The target is a SnoaL-like domain-containing protein from Pseudonocardia.

Target sequence: MFEALAGALAAREWDTAAELYAEDVQVTNRFDPDGPVTKTGRAAVRDFFVGLGSKLDSLTIERPTLYPGSDPEYLTAEFDFAAIAGGGAAKFTLPAVFILRVRDGLIIESRDYIGPRQS

Starting nanobody, numbered sequentially along its chain: QVQLQESGGGLVQAGGSLRLSCAASGSFSSDYDSGWYRQAPGKQRELVAAINDGGRTYYANSVKGRFTISRDNAANTVYLQMNSLKPEDTAVYYCNVFDMRTLDNIDSYWGQGTQVTVSS

Computed backbone of the complex, before any changes:
């Protein structure tokens, strides 16, 4: 599951990445500077990934560590996003934790803690 | 909204110098990255130089040692000092501001461009 997401993002296969999410998924970024924002539905997740692709040259997931929850539907992933923009001029890392709820092979809820970019 | 205004372009003889300015107005974070790009007729836009909020710089190999990027954070202005200009530097030069507060909050702004023409 998480490896498939990482692979799709690295390959810039945004539809493939979105298909890992349930049609009615809820994805919340808890660290949005304007307050927590929830994306509802696979279409919203796809639009977010397409938007990232239009602004970044590359987005990869690096050094992931996975923590299974005591509830078997839950999985926590700790990793870094590595991003490149501006034709290679801007390179940065964002530490991240995703708390994923997975059912029937699909992400039905994601609580995303995406930190500020690091110099 | 952020608006960018480039200035300082024009016609110059080979070996000459120009200084481009990019004045930013509007609401954006003080931690933005900025860069100068250029596009010659029939070619793709290419990165020339970039500077981050901490002053770290990048230069394309074709301009290293000749061009210097700098910024004045108080004036929200980014400069490109272009020395030892060559006819190959002829292009429209564009300023870019890249403002990324989080992965969910990315903004990229472009100026209208300023023409630089270097005659032999």
């Amino acid at each position: 599951m998480f490896e498939a997401l990482a692979g799709a993002l690295a390959a810039r296969e945004w539809d493939t990445a979105a298909e890992l999410y349930a049609e009615d998924v809820q994805v919340t970024n808890r660290f949005d500077p304007d307050g927590p924002v929830t994306k509802t539905g696979r279409a919203a997740v796809r639009d977010f990934f397409v938007g990232l692709g239009s602004k970044l040259d590359s987005l990869t997931i690096e050094r992931p560590t996975l923590y299974p929850g005591s509830d078997p539907e839950y999985l926590t992933a700790e990793f870094d996003f590595a991003a490149i923009a501006g034709g290679g001029a801007a390179k940065f890392t964002l530490p991240a934790v995703f708390i994923l709820r997975v059912r029937d092979g699909l992400i039905i809820e994601s609580r995303d803690y995406i930190g500020p970019r690091q110099s | 909204q952020v608006q960018l205004q480039e200035s300082g372009g024009g016609l110059v003889q080979a070996g000459g110098s120009l200084r481009l300015s990019c004045a930013a107005s509007g609401s954006f974070s003080s931690d933005y990255d900025s860069g100068w790009y250029r596009q010659a007729p029939g070619k793709q836009r290419e990165l020339v130089a970039a500077i981050n909020d901490g002053g770290r710089t990048y230069y394309a190999n074709s301009v290293k040692g000749r061009f210097t990027i700098s910024r004045d954070n108080a004036a929200n202005t980014v400069y490109l000092q272009m020395n030892s200009l060559k006819p190959e530097d002829t292009a429209v030069y564009y300023c870019n501001v890249f403002d990324m507060r989080t992965l969910d909050n990315i903004d990229s702004y472009w100026g209208q461009g300023t023409q630089v023409t270097v005659s032999s």

All structures and binding effects here are computed rather than measured, so they may be mistaken.

## Round 1: M100→I + T102→S + N105→G

With M100→I + T102→S + N105→G, all in CDR3, the modelled interface improves. Binder residue 100 stays against target F92 but exchanges L94 for R117. S102 rests on target P33 as the threonine did, and G105 gives up a faint contact with target P33 and D34. The whole binder also shifts, bringing its F98 off target F92 and onto G86 and A89. No single mutation can take the credit, and all three enter the running best.

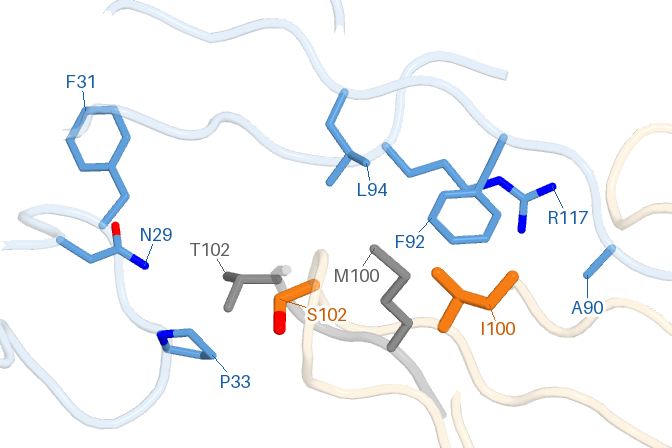
M100→I and T102→S near target P33, F92, L94 and R117, with old side chains gray, new ones orange and target residues blue. Dashes in these pictures mark polar contacts in a single prediction; the text goes by what most predictions agree on, which may be fewer bonds.

## Round 2: A50→V

A50→V, in CDR2, is predicted to be very harmful. The binder's alanine sits against target A89, and with valine the complex cannot be placed reliably. This spot probably has room for little more than a methyl group.

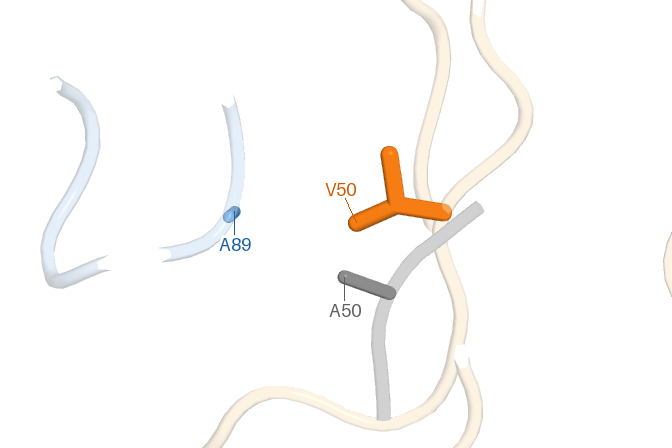
A50→V beside target A89.

## Round 3: L103→G

The modelled interface deteriorates sharply with L103→G. This CDR3 leucine nestles among target L52, F81, L94 and I114, all hydrophobic. Glycine offers them no side chain, and no dependable pose remains, which suggests that the leucine is an anchor.

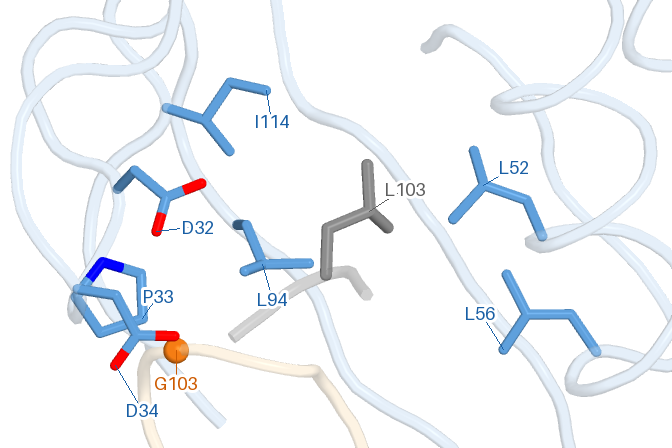
L103→G laid onto the earlier design's pose, near target L52, L56, L94 and I114.

## Round 4: L103→V

L103→V is predicted to be harmful. Valine still meets target F81, L94 and I114 but, being one carbon shorter, no longer reaches L52. The pocket seems to need reach as well as hydrophobicity.

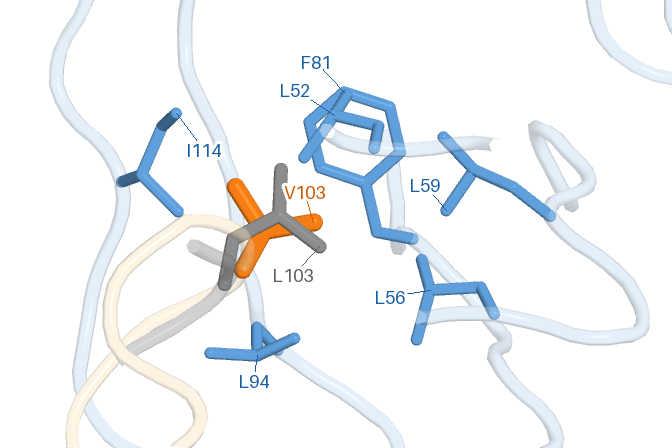
L103→V among target L52, F81, L94 and I114.

## Round 5: D33→L

D33→L, in CDR1, is predicted to be harmless, with no clear gain. The binder's aspartate touches target A90 and forms a salt bridge with R117, whereas leucine lies against A85, A89 and A90. The pose shifts: binder Y37 loses its hydrogen bond to the backbone of target G86, and binder N52 gains one to the backbone of A89. The new contacts may offset the lost ones. The running best keeps D33.

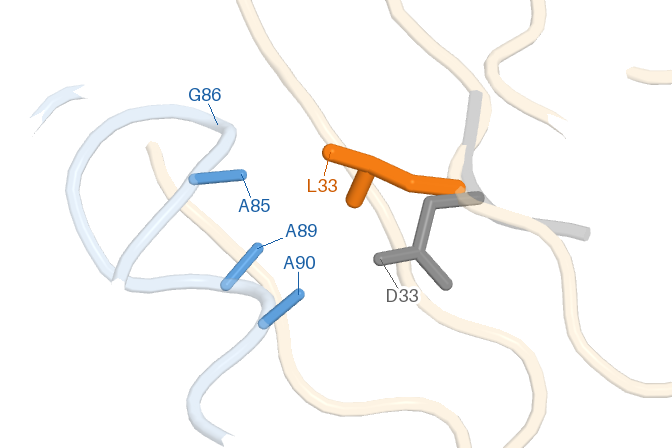
D33→L near target A85, G86, A89 and A90, with the old binder laid onto the new pose.

## Round 6: S34→E

Under S34→E, the modelled interface deteriorates. The CDR1 serine only grazes target A89, and glutamate finds no lasting partner. So small a change in contacts does not explain the result.

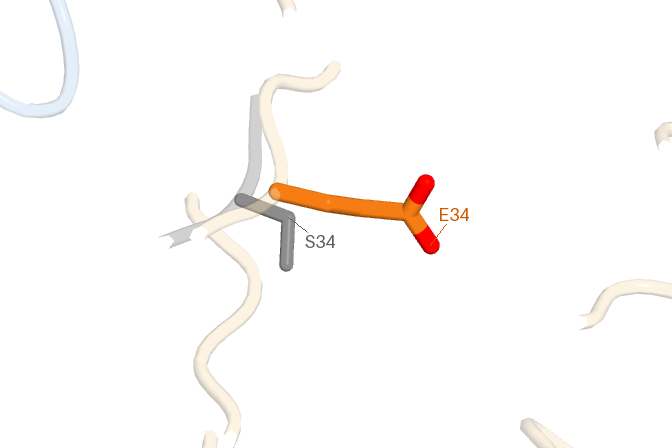
S34→E, with no target residue close enough to be drawn.

## Round 7: F98→G

The prediction for F98→G is severe harm. The CDR3 phenylalanine covers target A85, G86, A89 and A90, small residues that let a flat ring come close. With glycine the binder has no convincing placement, probably because this broad nonpolar contact is gone.

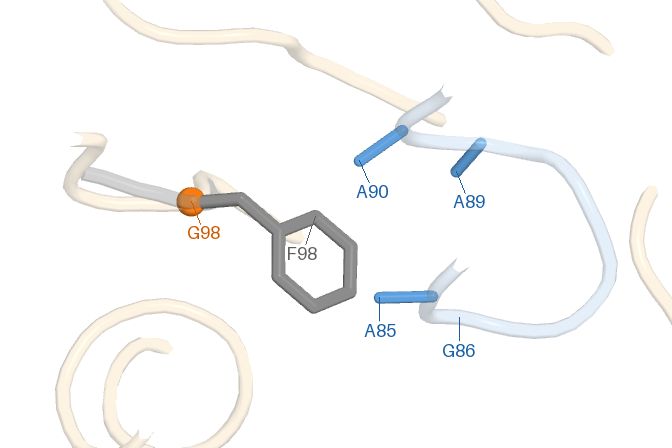
F98→G laid onto the earlier design's pose, near target A85, G86, A89 and A90.

## Round 8: D53→Y + L103→W + I106→F

Together, D53→Y + L103→W + I106→F make the modelled interface deteriorate greatly. In the running best, D53 of CDR2 pairs with target R117, L103 fills the hydrophobic pocket, and I106 of CDR3 leans on target L56 and F92. The variant yields no trustworthy pose. Crowding by the aromatic rings is plausible, but the blame cannot be divided.

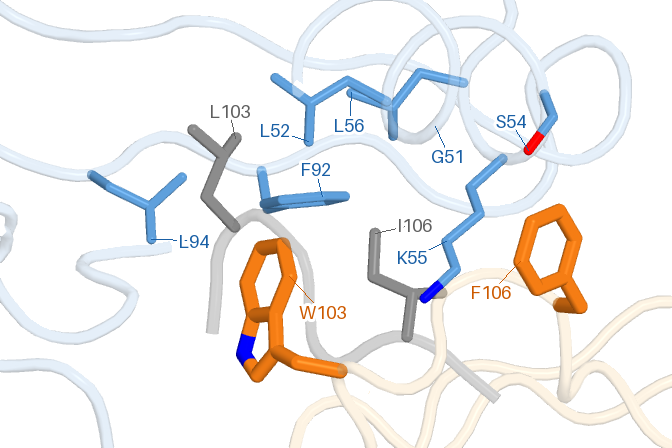
L103→W and I106→F laid onto the earlier design's pose, near target L52, K55, L56, F92 and L94.

## Round 9: D53→S + I100→L + L103→N

D53→S + I100→L + L103→N is also predicted to be very harmful. Serine removes the charge facing target R117, leucine reshapes the side chain next to target F92 and R117, and asparagine brings a polar amide to the hydrophobic pocket. The binding geometry becomes uncertain. Rounds 3 and 4 make L103→N the leading suspect, although it is not tested alone.

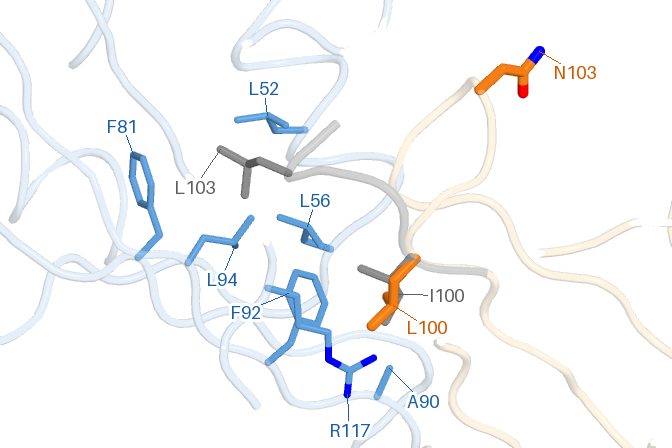
L103→N and I100→L laid onto the earlier design's pose, near target L52, F81, F92, L94 and R117.

## Round 10: D104→F

For D104→F, in CDR3, the predicted effect is harmful. The binder's aspartate touches target F48 and makes a backbone hydrogen bond with K55, although it sits near the like charge of target D32. Phenylalanine removes that repulsion and contacts target N29, F48 and I114, but the hydrogen bond disappears. The ring may disturb how the loop sits by more than its packing repays.

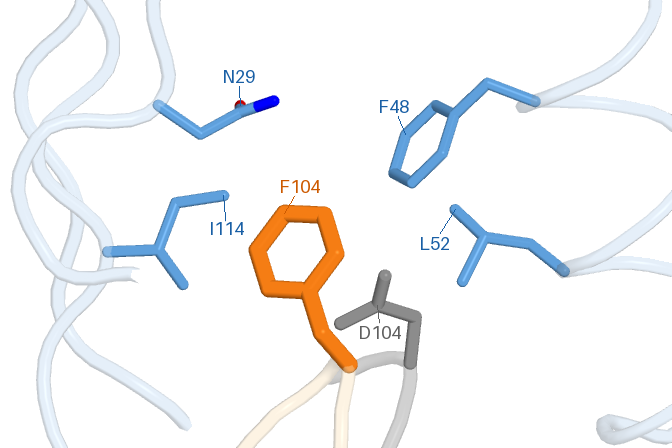
D104→F near target N29, F48, L52 and I114.

## Round 11: D53→H

D53→H leaves the modelled interface about as good as before. The salt bridge to target R117 becomes a hydrogen bond, and the histidine also touches target R117 and S119 and bonds to the S119 backbone. A negative charge therefore seems dispensable here when other contacts replace it. The running best retains D53.

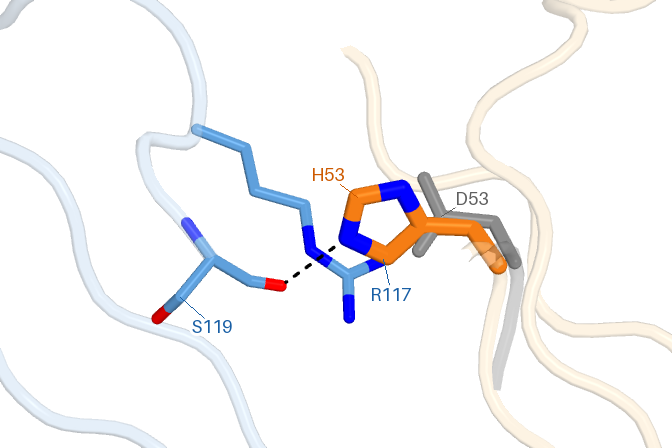
D53→H beside target R117 and S119.

## Round 12: D33→E

The modelled interface deteriorates with D33→E. Glutamate preserves both the contact with target A90 and the salt bridge to R117. Elsewhere, however, binder L47 leaves target G88 and binder F98 leaves target A89. Fitting a longer side chain into the same salt bridge may loosen the neighbouring packing.

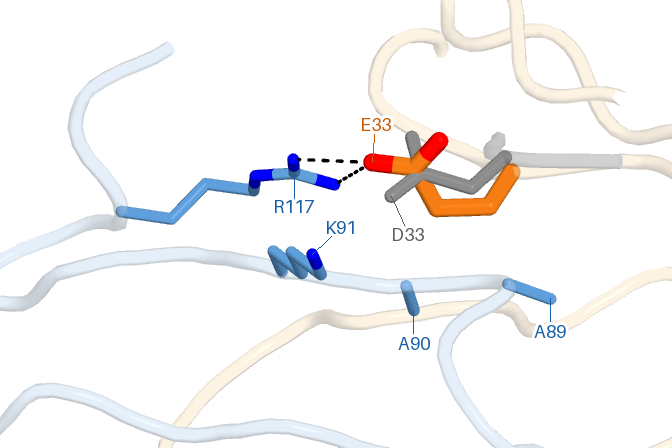
D33→E near target A89, A90, K91 and R117.

## Round 13: L103→R

L103→R is predicted to do great harm. Arginine puts a long, charged side chain where leucine meets target L52, F81, L94 and I114, and no reliable complex emerges. Burying a charge among nonpolar residues is costly, which likely accounts for the loss.

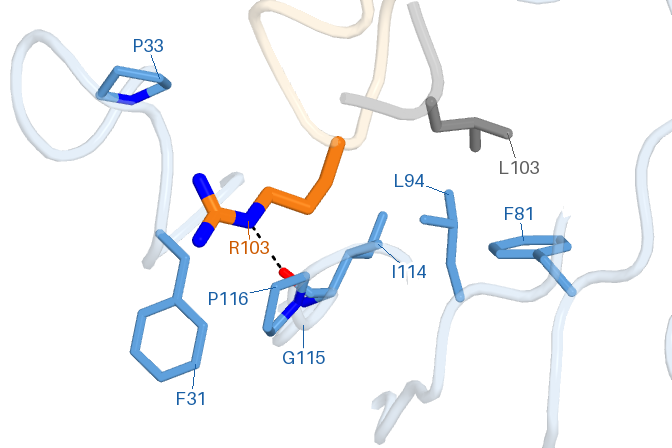
L103→R near target F31, P33, F81, L94 and I114.

## Round 14: S108→I

S108→I, late in CDR3, is predicted to be helpful. Serine has no persistent contact, while isoleucine brushes target K55, whose hydrocarbon stem can suit a nonpolar neighbour. The backbone hydrogen bond with K55 also passes from binder D104 to I106. The direct contact is light, so the benefit may come from how the loop settles. I108 joins the running best.

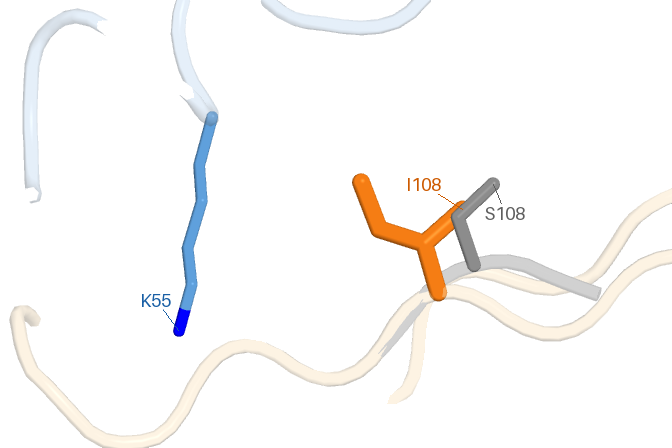
S108→I beside target K55.

## Round 15: D31→N + Y32→N + D33→N

With D31→N + Y32→N + D33→N in CDR1, the modelled interface deteriorates. Binder N31 still touches target R117, and N32 now just reaches it. N33 trades the R117 salt bridge for a hydrogen bond and adds another to the backbone of target A89. Binder R101 gains a salt bridge to target D34, but binder F98 and I106 lose target A89 and F92, respectively. Weaker charge attraction and looser packing could both contribute.

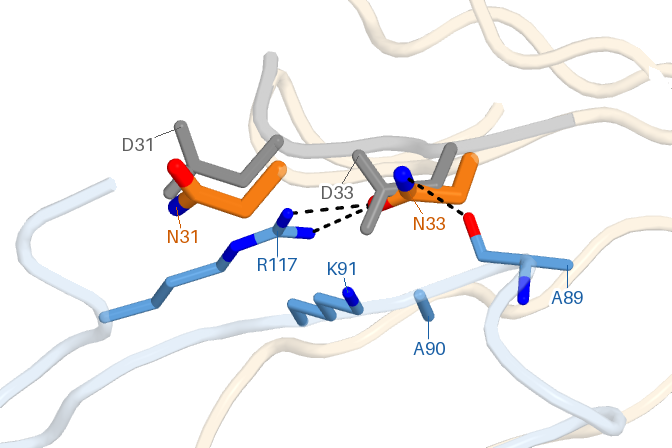
D33→N and D31→N near target A89, A90, K91 and R117.

## Round 16: L103→V

Made on the running best that now carries I108, L103→V is again predicted to be harmful. Valine keeps target F81 and I114 but loses L52. The same loss in both backgrounds supports the idea that valine is too short.

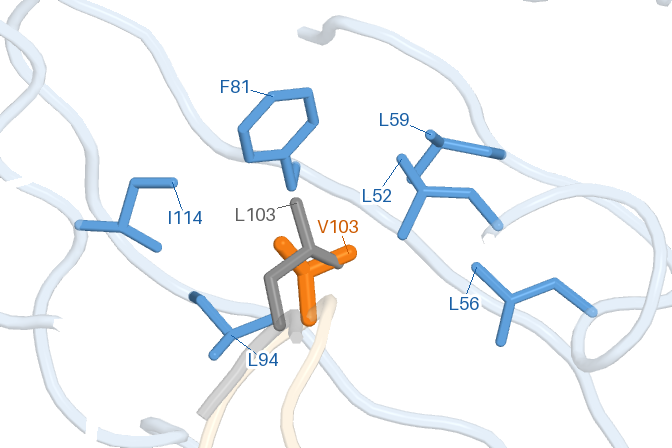
L103→V among target L52, L56, F81 and I114.

## Round 17: A50→L

A50→L causes the modelled interface to deteriorate steeply. Although larger, leucine makes only a glancing contact with target A89. Binder D33 also loses target A90, and binder Y37 loses its packing against G86. As with valine, extra bulk probably prevents the surfaces from meeting closely.

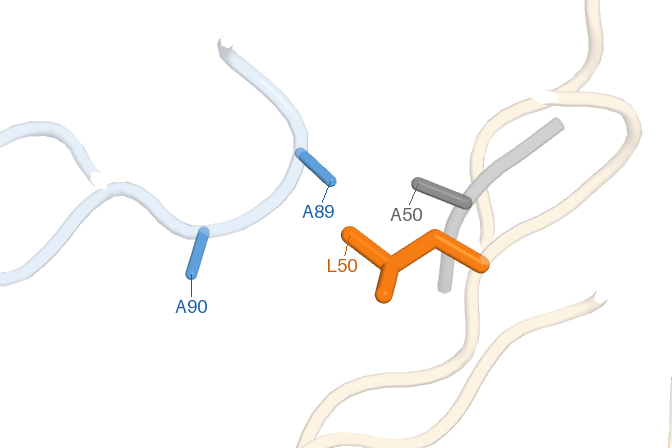
A50→L near target A89 and A90.

## Round 18: G105→R

The modelled interface improves with G105→R. Glycine has no regular partner, whereas arginine lies along target D32 and D34 and forms salt bridges with both. Nearby, binder R101 pairs with target D34, S102 hydrogen-bonds to target D32, and L103 reaches target F48, although I106 leaves target F92. A positive charge complements this acidic loop and may steady the rest of CDR3. R105 is carried into the running best.

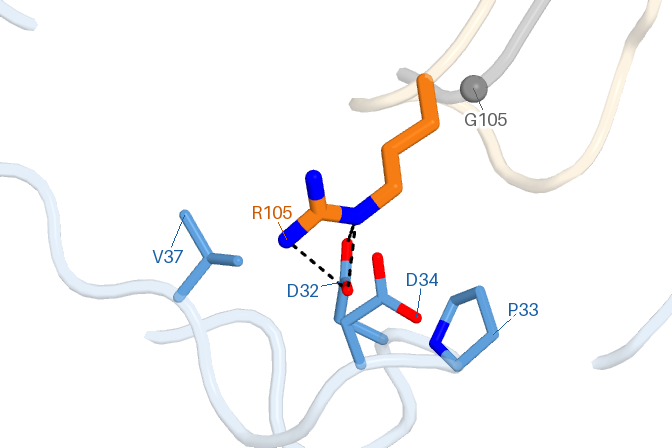
G105→R near target D32, P33, D34 and V37.

## Round 19: F98→S + D104→W + R105→K

F98→S + D104→W + R105→K is predicted to be very harmful. Serine only skims target G86 and A90, which the phenylalanine covered. Tryptophan contacts target N29, F31, P33 and I114 but forfeits the aspartate's hydrogen bond to target N29 and salt bridge to K39. Lysine, though positive, does not hold target D32 or D34, and binder R101 and S102 lose their bonds to that loop. Any of these could matter, so lysine alone remains unjudged.

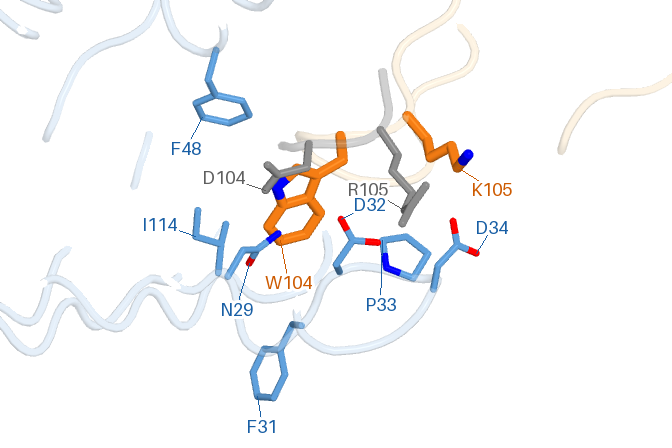
D104→W and R105→K near target N29, F31, D32, P33, D34 and I114.

## What the target wants

The best design overall comes from round 18. It differs from the start by M100→I + T102→S + N105→R + S108→I, and its modelled interface is greatly improved and confidently predicted.

Final sequence: QVQLQESGGGLVQAGGSLRLSCAASGSFSSDYDSGWYRQAPGKQRELVAAINDGGRTYYANSVKGRFTISRDNAANTVYLQMNSLKPEDTAVYYCNVFDIRSLDRIDIYWGQGTQVTVSS

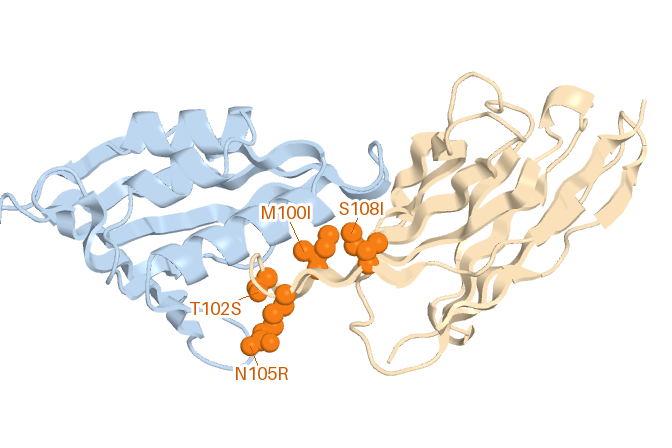
The final complex, with the target pale blue, the binder pale orange and side chains that differ from the start as orange spheres.

The predictions favor a hydrophobic core carried by CDR3. Binder position 103 suits leucine, which fits among target F48, L52, F81, L94 and I114, and shorter or positively charged replacements are best avoided. Position 98 favors a broad side chain such as phenylalanine over target A85, G86, A89 and A90. Binder Y37, L47 and A50 meet the same target stretch, and position 50 should stay small. Binder I100 adds contact with target F92, while I106 and I108 offer nonpolar surface to target K55.

Around that core, the predictions favor well-placed charges. Arginine at binder position 105, alongside R101, complements the target's acidic D32 and D34. Aspartate at 104, facing target N29 and K39, is preferred to an aromatic ring. At binder position 33, aspartate pairs with target R117 and fares better than glutamate, although leucine does about as well in a shifted pose. Position 53 tolerates histidine, while glutamate at 34 is disfavored.